The target is the molybdopterin synthase sulfur carrier subunit from Lactobacillaceae.

Target sequence: MELTIKLFAMLAEQIGPTVTVTVSTPATAAMVKPALSQRTPALKAVINNARIAVNQEFIADDRQVLQSTDEIALIPPVSGG

Starting minibinder sequence: PSEKEEFEEFLEFLKEEEKEYGKLAEEFVKAYKKIKNPKIRRELLREAIQLKKQVREDAPFSVKQFFDLLVYLLKIYVKQDQ

In silico complex, binder last:
């Protein structure tokens, strides 16, 4: 299953405004950061600090199941963490 | 922990890079946090969208991407208000 991830700020500058990653099914939000970090290891810290939003809502639980049509974004960290 | 507080820390980082758009995004986020009226919050989103359209074509990529981030974040918060 391919997931399309919308990126911002430094991630967008280094990787591009979007990127696709391939994950196993059933896909979960927890798979997003490891899959992206594997492709771009130098950015692992920035990726790990980002927040995941699905369909313009921040996730509450990274066990949330994803579909290939979901809009996924990594929102860079702001104040508080 | 507040998502808006996380956004503010990112804005402070960008200000260290002396980038003009950090100040504008910070001002919009501050205004959003103080406003309780959902109609006015939607007005802030519309203003952010207009400001994004005014970004010059020759602006640095980081500036363009920052306004994309600002608009995206405000859309998330407006949706959560509904």
């Amino acid at each position: 299953m391919e997931l399309t991830i919308k990126l911002f700020a430094m991630l967008a500058e280094q990787i591009g405004p979007t990127v696709t990653v391939t994950v196993s099914t059933p896909a979960t939000a927890a798979m997003v950061k490891p899959a992206l970090s594997q492709r771009t290891p130098a950015l692992k810290a920035v990726i790990n600090n980002a927040r995941i939003a699905v369909n313009q809502e921040f996730i509450a639980d990274d066990r949330q199941v994803l579909q290939s049509t979901d809009e996924i974004a990594l929102i860079p960290p702001v104040s508080g963490g | 922990p507040s998502e808006k507080e996380e956004f503010e820390e990112f804005l402070e980082f960008l200000k260290e890079e002396e980038k003009e758009y950090g100040k504008l995004a910070e001002e919009f986020v501050k205004a959003y946090k103080k406003i309780k009226n959902p109609k006015i919050r939607r007005e802030l989103l519309r203003e952010a969208i207009q400001l994004k359209k005014q970004v010059r074509e020759d602006a640095p990529f980081s500036v363009k991407q920052f306004f994309d981030l600002l608009v995206y974040l405000l859309k998330i918060y407006v949706k959560q208000d509904q």

Every structure and binding outcome here is a computed prediction, and nothing has been measured.

The first mutant is Glu9Arg, in the binder's first helix, where the glutamate has no lasting contact with the target. Predicted affinity after the substitution is essentially unchanged. The arginine finds no partner either, which probably explains why the charge reversal is tolerated, although binder Glu26 now meets target Ser79. The starting design remains the template, the best design so far and the one on which the next mutant is built.

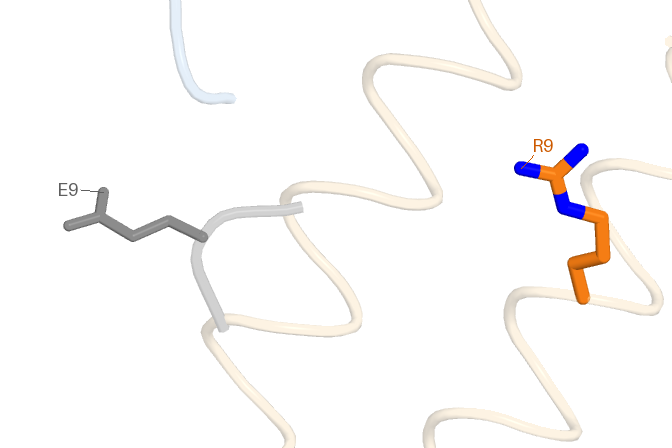
Glu9Arg, with the old binder laid onto the new pose, the old side chain gray and the new one orange; target residues, otherwise blue, are too distant to be drawn. Only one of the repeated predictions is pictured each time, with dashes for its possible hydrogen bonds; only those that persist from model to model count as bonds in the text.

Glu6Asp+Lys79Arg changes a first-helix glutamate with no steady target contact and a third-helix lysine that hydrogen-bonds to the backbone of target Asn55 and lies against Gln56 and Glu57. The mutant is predicted to bind about as strongly as the template. Arg79 keeps the packing and forms a salt bridge with target Glu57 but loses the hydrogen bond, while Asp6 stays out of the interface. Neither substitution is kept.

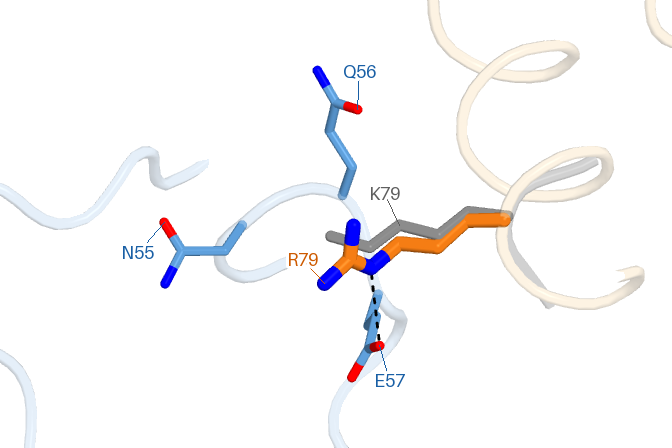
Lys79Arg with target Asn55, Gln56 and Glu57.

In Ile49Leu+Asp68Leu, the second-helix isoleucine makes no steady target contact, and the third-helix aspartate rests on target Phe8. With both applied, predicted binding goes up sharply, and this mutant becomes the template. Leu49 remains off the interface and Leu68 only grazes Phe8, but the pose shifts. Binder Glu47 gains a salt bridge with target Arg51 and binder Gln50 reaches target Val78 and Ser79, while binder Leu69 leaves target Pro76. Removing a charge beside an aromatic ring may let the binder settle better, though neither substitution can be credited alone.

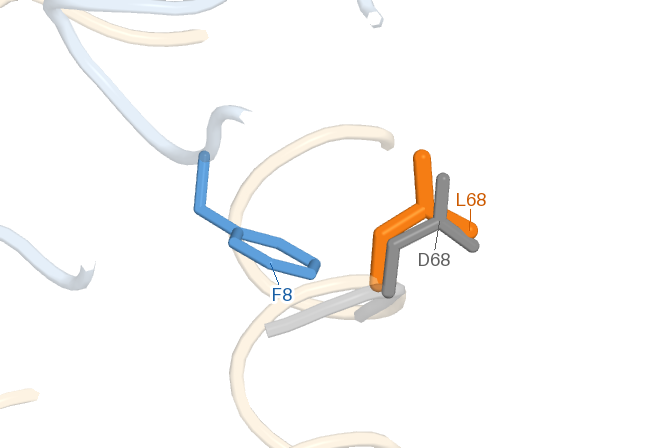
Asp68Leu beside target Phe8.

Gln50Asn+Ser62His alters the glutamine lying on target Val78 and Ser79, and a loop serine that hydrogen-bonds to target Glu13 through both backbone and side chain. Given this pair, binding is expected to diminish, so the template stands. Asn50 reaches only Val78, and His62 keeps a hydrogen bond to Glu13 but not the backbone one. Binder Pro60 also leaves target Met10, although binder Ile76 gains target Ile75. Shorter reach, a disturbed loop or both could be responsible.

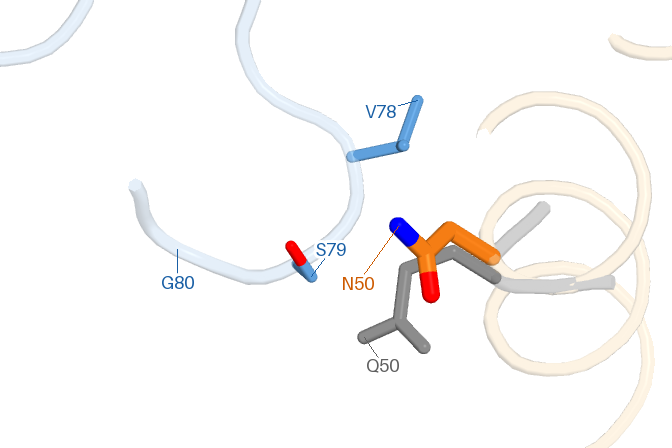
Gln50Asn with target Val78, Ser79 and Gly80.

Leu51Met+Tyr77Met replaces a second-helix leucine that brushes target Val78 and a third-helix tyrosine that sits against target Phe58. Set against the template, the mutant is a weaker binder in the prediction and is dropped. Met51 engages Val78 more fully, but Met77 has no steady partner, and binder Gln65 loses its packing against target Ala9. The lost aromatic contact plausibly outweighs the gain at Val78.

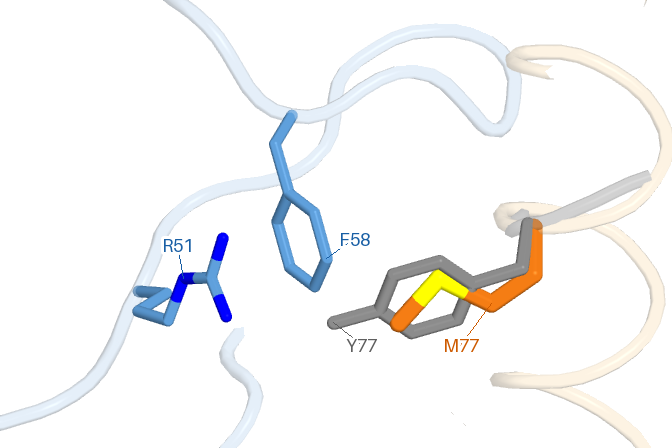
Tyr77Met with target Arg51 and Phe58.

Tyr72Val changes a third-helix residue that touches target Lys6, Phe8, Gln56, Glu71, Ala73 and Ile75 and hydrogen-bonds to Glu71. Built from the template, this mutant is predicted to be by far the weaker binder and is not kept. It cannot be placed reliably on the target, so its contacts are unknown. Valine is probably too short to cover this stretch of the target's strands, and it has no hydroxyl for Glu71.

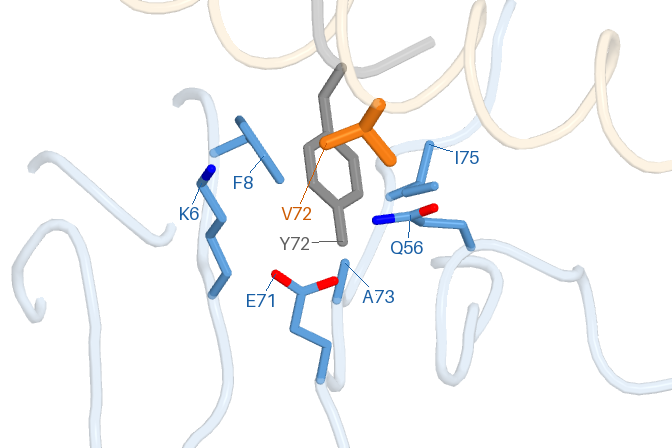
Tyr72Val with target Lys6, Phe8, Gln56, Glu71, Ala73 and Ile75.

Leu74Ser lies in the same helix, at a position with no persistent target contact. Predicted affinity after the substitution is greatly improved, and Ser74 joins Leu49 and Leu68 in the template. The serine does not engage the target either, and the only gain is binder Leu69 packing against target Ile75. The helix may sit slightly differently, but the contacts do not explain so large an effect.

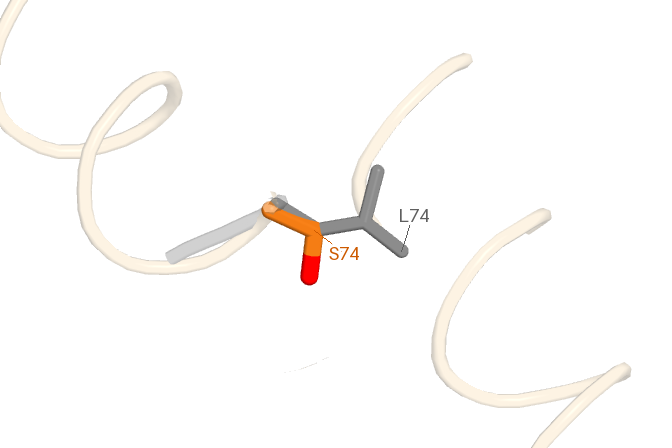
Leu74Ser, with no target residue near enough to be drawn.

Glu47Asp+Phe61Met changes the second-helix glutamate that pairs with target Arg51 and touches Val78, along with a loop phenylalanine lying on target Ala9 and Glu13. The mutant is computed to bind less strongly than the template and is set aside. Asp47 keeps Val78 but loses the salt bridge, presumably for lack of reach, and Met61 retains only Ala9. Binder Gln54 and Leu73 lose packing against target Val78 and Ile75, respectively, while binder Leu69 and Ile76 gain target Pro76 and Ile75. Either substitution could carry the cost.

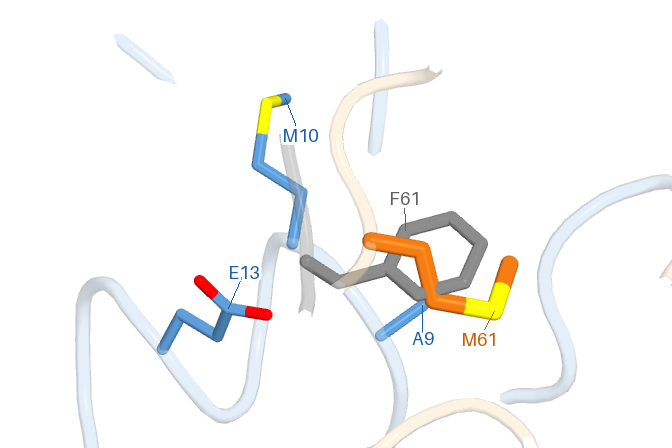
Phe61Met with target Ala9, Met10 and Glu13.

Tyr72Arg returns to the tyrosine, which in this template covers target Lys6, Phe8, Glu71, Ala73 and Ile75 and still hydrogen-bonds to Glu71. With arginine there, predicted binding falls steeply, and the tyrosine stays. Arg72 forms a salt bridge with Glu71 and touches Phe8, but gives up the other packing and brings a positive charge close to target Lys6. Pairing with Glu71 apparently cannot replace the ring's broad coverage.

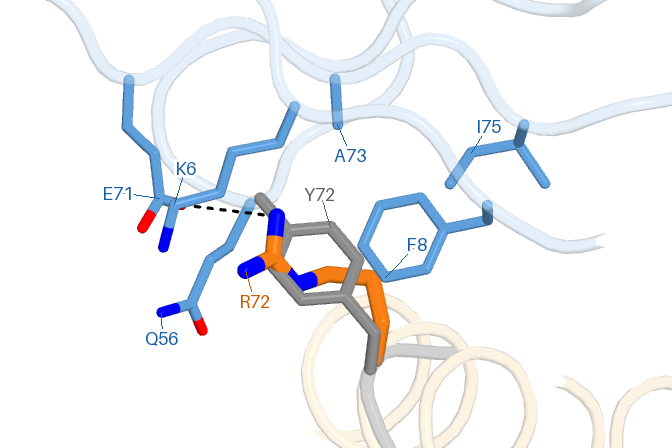
Tyr72Arg with target Lys6, Phe8, Gln56, Glu71, Ala73 and Ile75.

Lys79Arg now appears alone, with the lysine still bonded to the backbone of target Asn55 and resting on Gln56 and Glu57. The expected binding is essentially unaltered, and the template keeps its lysine. This time arginine preserves all those contacts and adds the salt bridge to Glu57, while binder Lys75 meets target Gln56. The ion pair may add little because water competes for both charges.

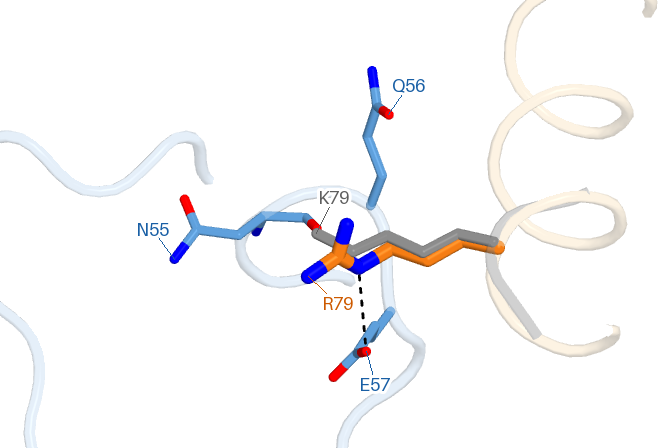
Lys79Arg beside target Asn55, Gln56 and Glu57.

Val55Leu+Pro60Ile replaces a second-helix valine with no steady target contact and the loop proline that touches target Met10. Compared with the template, the mutant is a stronger predicted binder, and both substitutions are carried forward. Ile60 keeps the Met10 contact, Leu55 stays off the interface, and binder Gln65 gains target Ala12. Isoleucine may suit the methionine or relax the loop, but an indirect contribution from Leu55 is also possible.

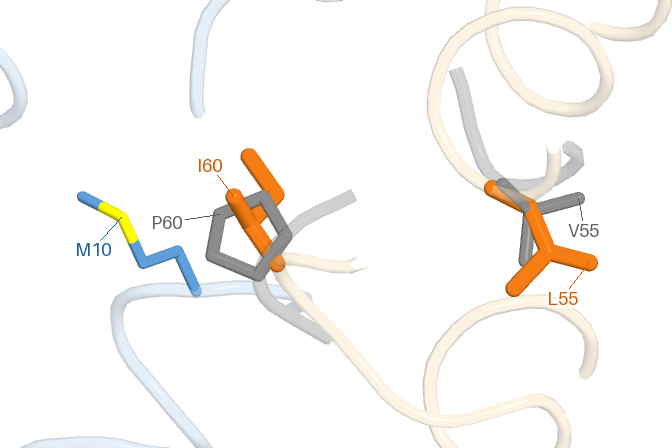
Val55Leu+Pro60Ile with target Met10.

Tyr72Leu+Leu73Tyr swaps two neighbors. Binder Tyr72 contacts target Lys6, Phe8, Gln56, Glu71, Ala73 and Ile75, and binder Leu73 touches target Ile75. Of mutant and template, the mutant is modelled as much the weaker binder and is discarded. Leu72 holds only Phe8 and Ile75, with no hydrogen bond to Glu71, while Tyr73 reaches target Phe58 and Ile75. Binder Gln54 also loses its hydrogen bond to the backbone of target Pro77. A ring one position along faces a different patch and seemingly cannot do the same job.

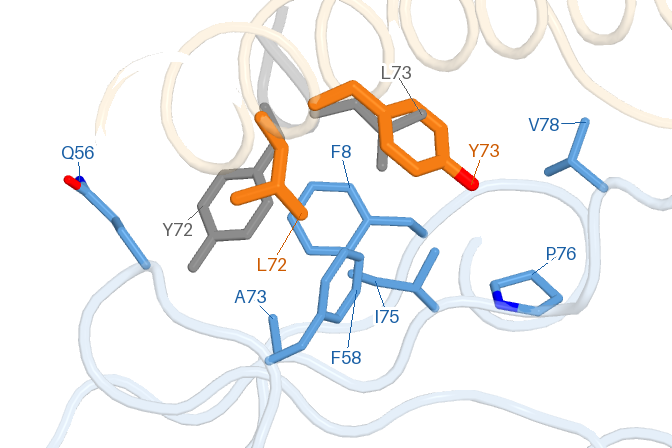
Tyr72Leu+Leu73Tyr with target Phe8, Gln56, Phe58, Ala73, Ile75, Pro76 and Val78.

Gln50Leu+Leu51Val changes adjacent second-helix residues that both now lie against target Val78. Predicted affinity after the pair is reduced, and the template is retained. Leu50 touches target Val78 and Ser79, and Val51 still meets Val78, so the contacts offer no clear explanation. Valine's lower preference for helices is one possible cause.

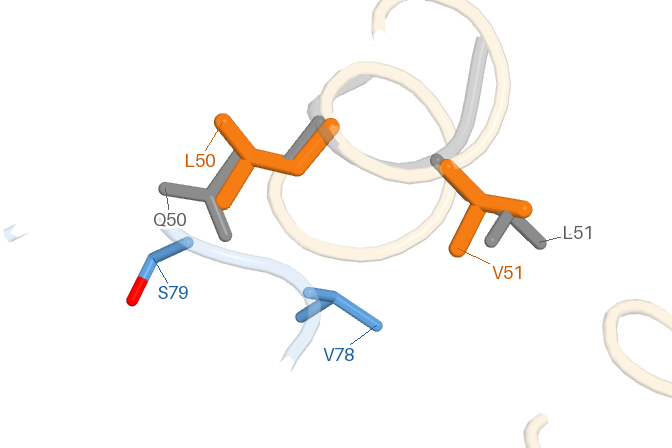
Gln50Leu+Leu51Val with target Val78 and Ser79.

Phe61Lys+Leu68Val replaces the loop ring on target Ala9 and Glu13 and the leucine that skims target Phe8. The mutant is predicted to bind less strongly than the template and is not taken forward. Lys61 hydrogen-bonds to Glu13 through its backbone but loses the ring's packing, whereas Val68 makes fuller contact with Phe8. Binder Ile60 moves from target Met10 to Ala9, and binder Ser62 loses a hydrogen bond to target Glu13. The rearranged loop looks the likelier cause, though the two effects are not separated.

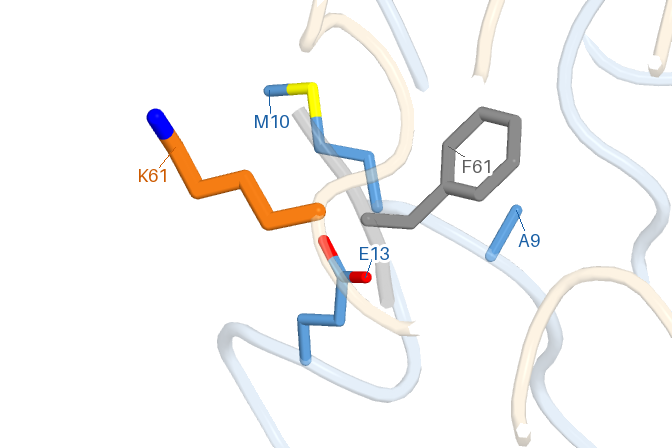
Phe61Lys with target Ala9, Met10 and Glu13.

Leu69Asn+Ile76Gln puts amides at two third-helix positions, where the leucine contacts target Phe8 and Ile75 and the isoleucine contacts target Gln56 and Phe58. With both applied, computed binding drops a long way, leaving the template in place. No dependable binding arrangement emerges for the mutant. Polar groups probably pay too much to shed their water against this largely hydrophobic surface, but each substitution's share is unknown.

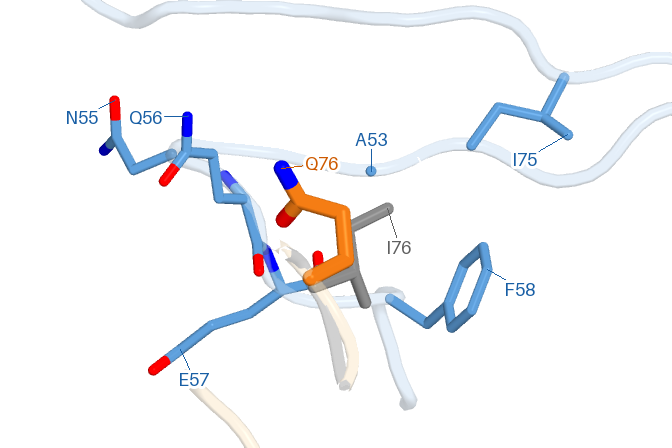
Ile76Gln, with the mutant laid onto the template's pose, beside target Ala53, Asn55, Gln56, Glu57, Phe58 and Ile75.

Ser62His+Leu69Trp enlarges both the serine bonded to target Glu13 and the leucine on target Phe8 and Ile75. Binding is expected to be greatly diminished, and neither change is kept. His62 retains the backbone bond to Glu13 but trades the side-chain bond for packing, and Trp69 extends its contacts to target Pro76 and Val78. Among other shifts, binder Leu73 moves from target Ile75 to Phe58, and binder Gln65 leaves target Ala12. The added bulk may spoil the fit even as it touches more of the target.

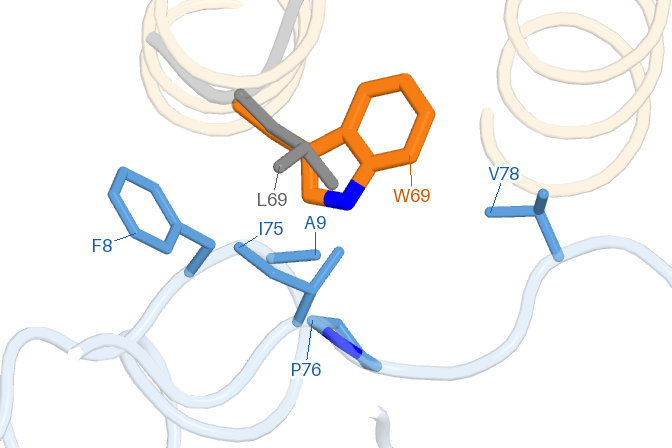
Leu69Trp with target Phe8, Ala9, Ile75, Pro76 and Val78.

Phe61Trp+Leu68Tyr places larger aromatics where phenylalanine rests on target Ala9 and Glu13 and leucine lightly meets target Phe8. Set against the template, the mutant is a far weaker predicted binder. Trp61 only grazes Glu13, and Tyr68 makes no more of Phe8 than leucine does. Binder Ile60 and Gln65 lose target Met10 and Ala12, respectively, and binder Gln54 loses its bond to the backbone of target Pro77. One or both rings may be too large to let the loop settle.

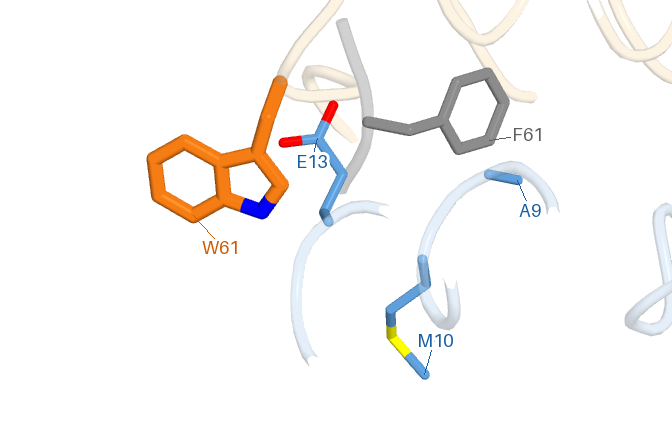
Phe61Trp with target Ala9, Met10 and Glu13.

The best design overall is therefore Ile49Leu+Val55Leu+Pro60Ile+Asp68Leu+Leu74Ser. It is predicted to bind far better than the starting design, and its interface is modelled with confidence.

Final sequence: PSEKEEFEEFLEFLKEEEKEYGKLAEEFVKAYKKIKNPKIRRELLREALQLKKQLREDAIFSVKQFFLLLVYLSKIYVKQDQ

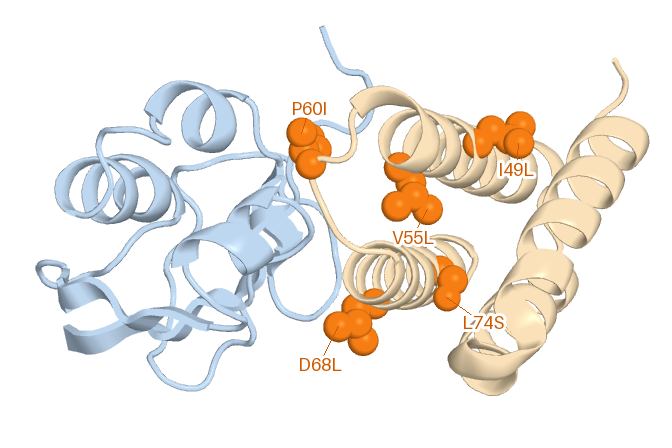
The final complex, with the target pale blue, the binder pale orange and the side chains that differ from the start shown as orange spheres.

The predictions favor a binder whose third helix lays a mostly hydrophobic face across the target's strands and Phe8. Binder Tyr72 has the clearest support: its ring covers a broad patch while its hydroxyl reaches target Glu71, and valine or arginine alone costs a great deal. Around it, the favored binder residues are medium-sized aliphatics at 69, 73 and 76 and tyrosine at 77, together covering target Phe8, Ile75 and Phe58. Lysine and arginine serve about equally at binder position 79.

On the flanks, the predictions favor binder Ile60, Phe61 and Ser62, giving a loop with nonpolar packing at target Ala9 and Met10 and a small hydrogen-bonding side chain at Glu13, supported by binder Gln65. In the second helix, Glu47 has the length to reach target Arg51, and binder Gln50, Leu51 and Gln54 gather around target Val78. Apart from positions 72 and 79, these preferences rest on paired substitutions or modelled contacts alone and are less certain. Positions with little or no contact also matter, since the predictions favor serine at 74 and leucines at 49 and 68 taken together.

The changes to avoid, on this computed evidence, are replacing binder Tyr72 or Phe61, making 69 and 76 polar together, shortening 47 or 50, and adding bulk at 62 and 69. An extra salt bridge or a wider contact patch does not by itself improve predicted binding.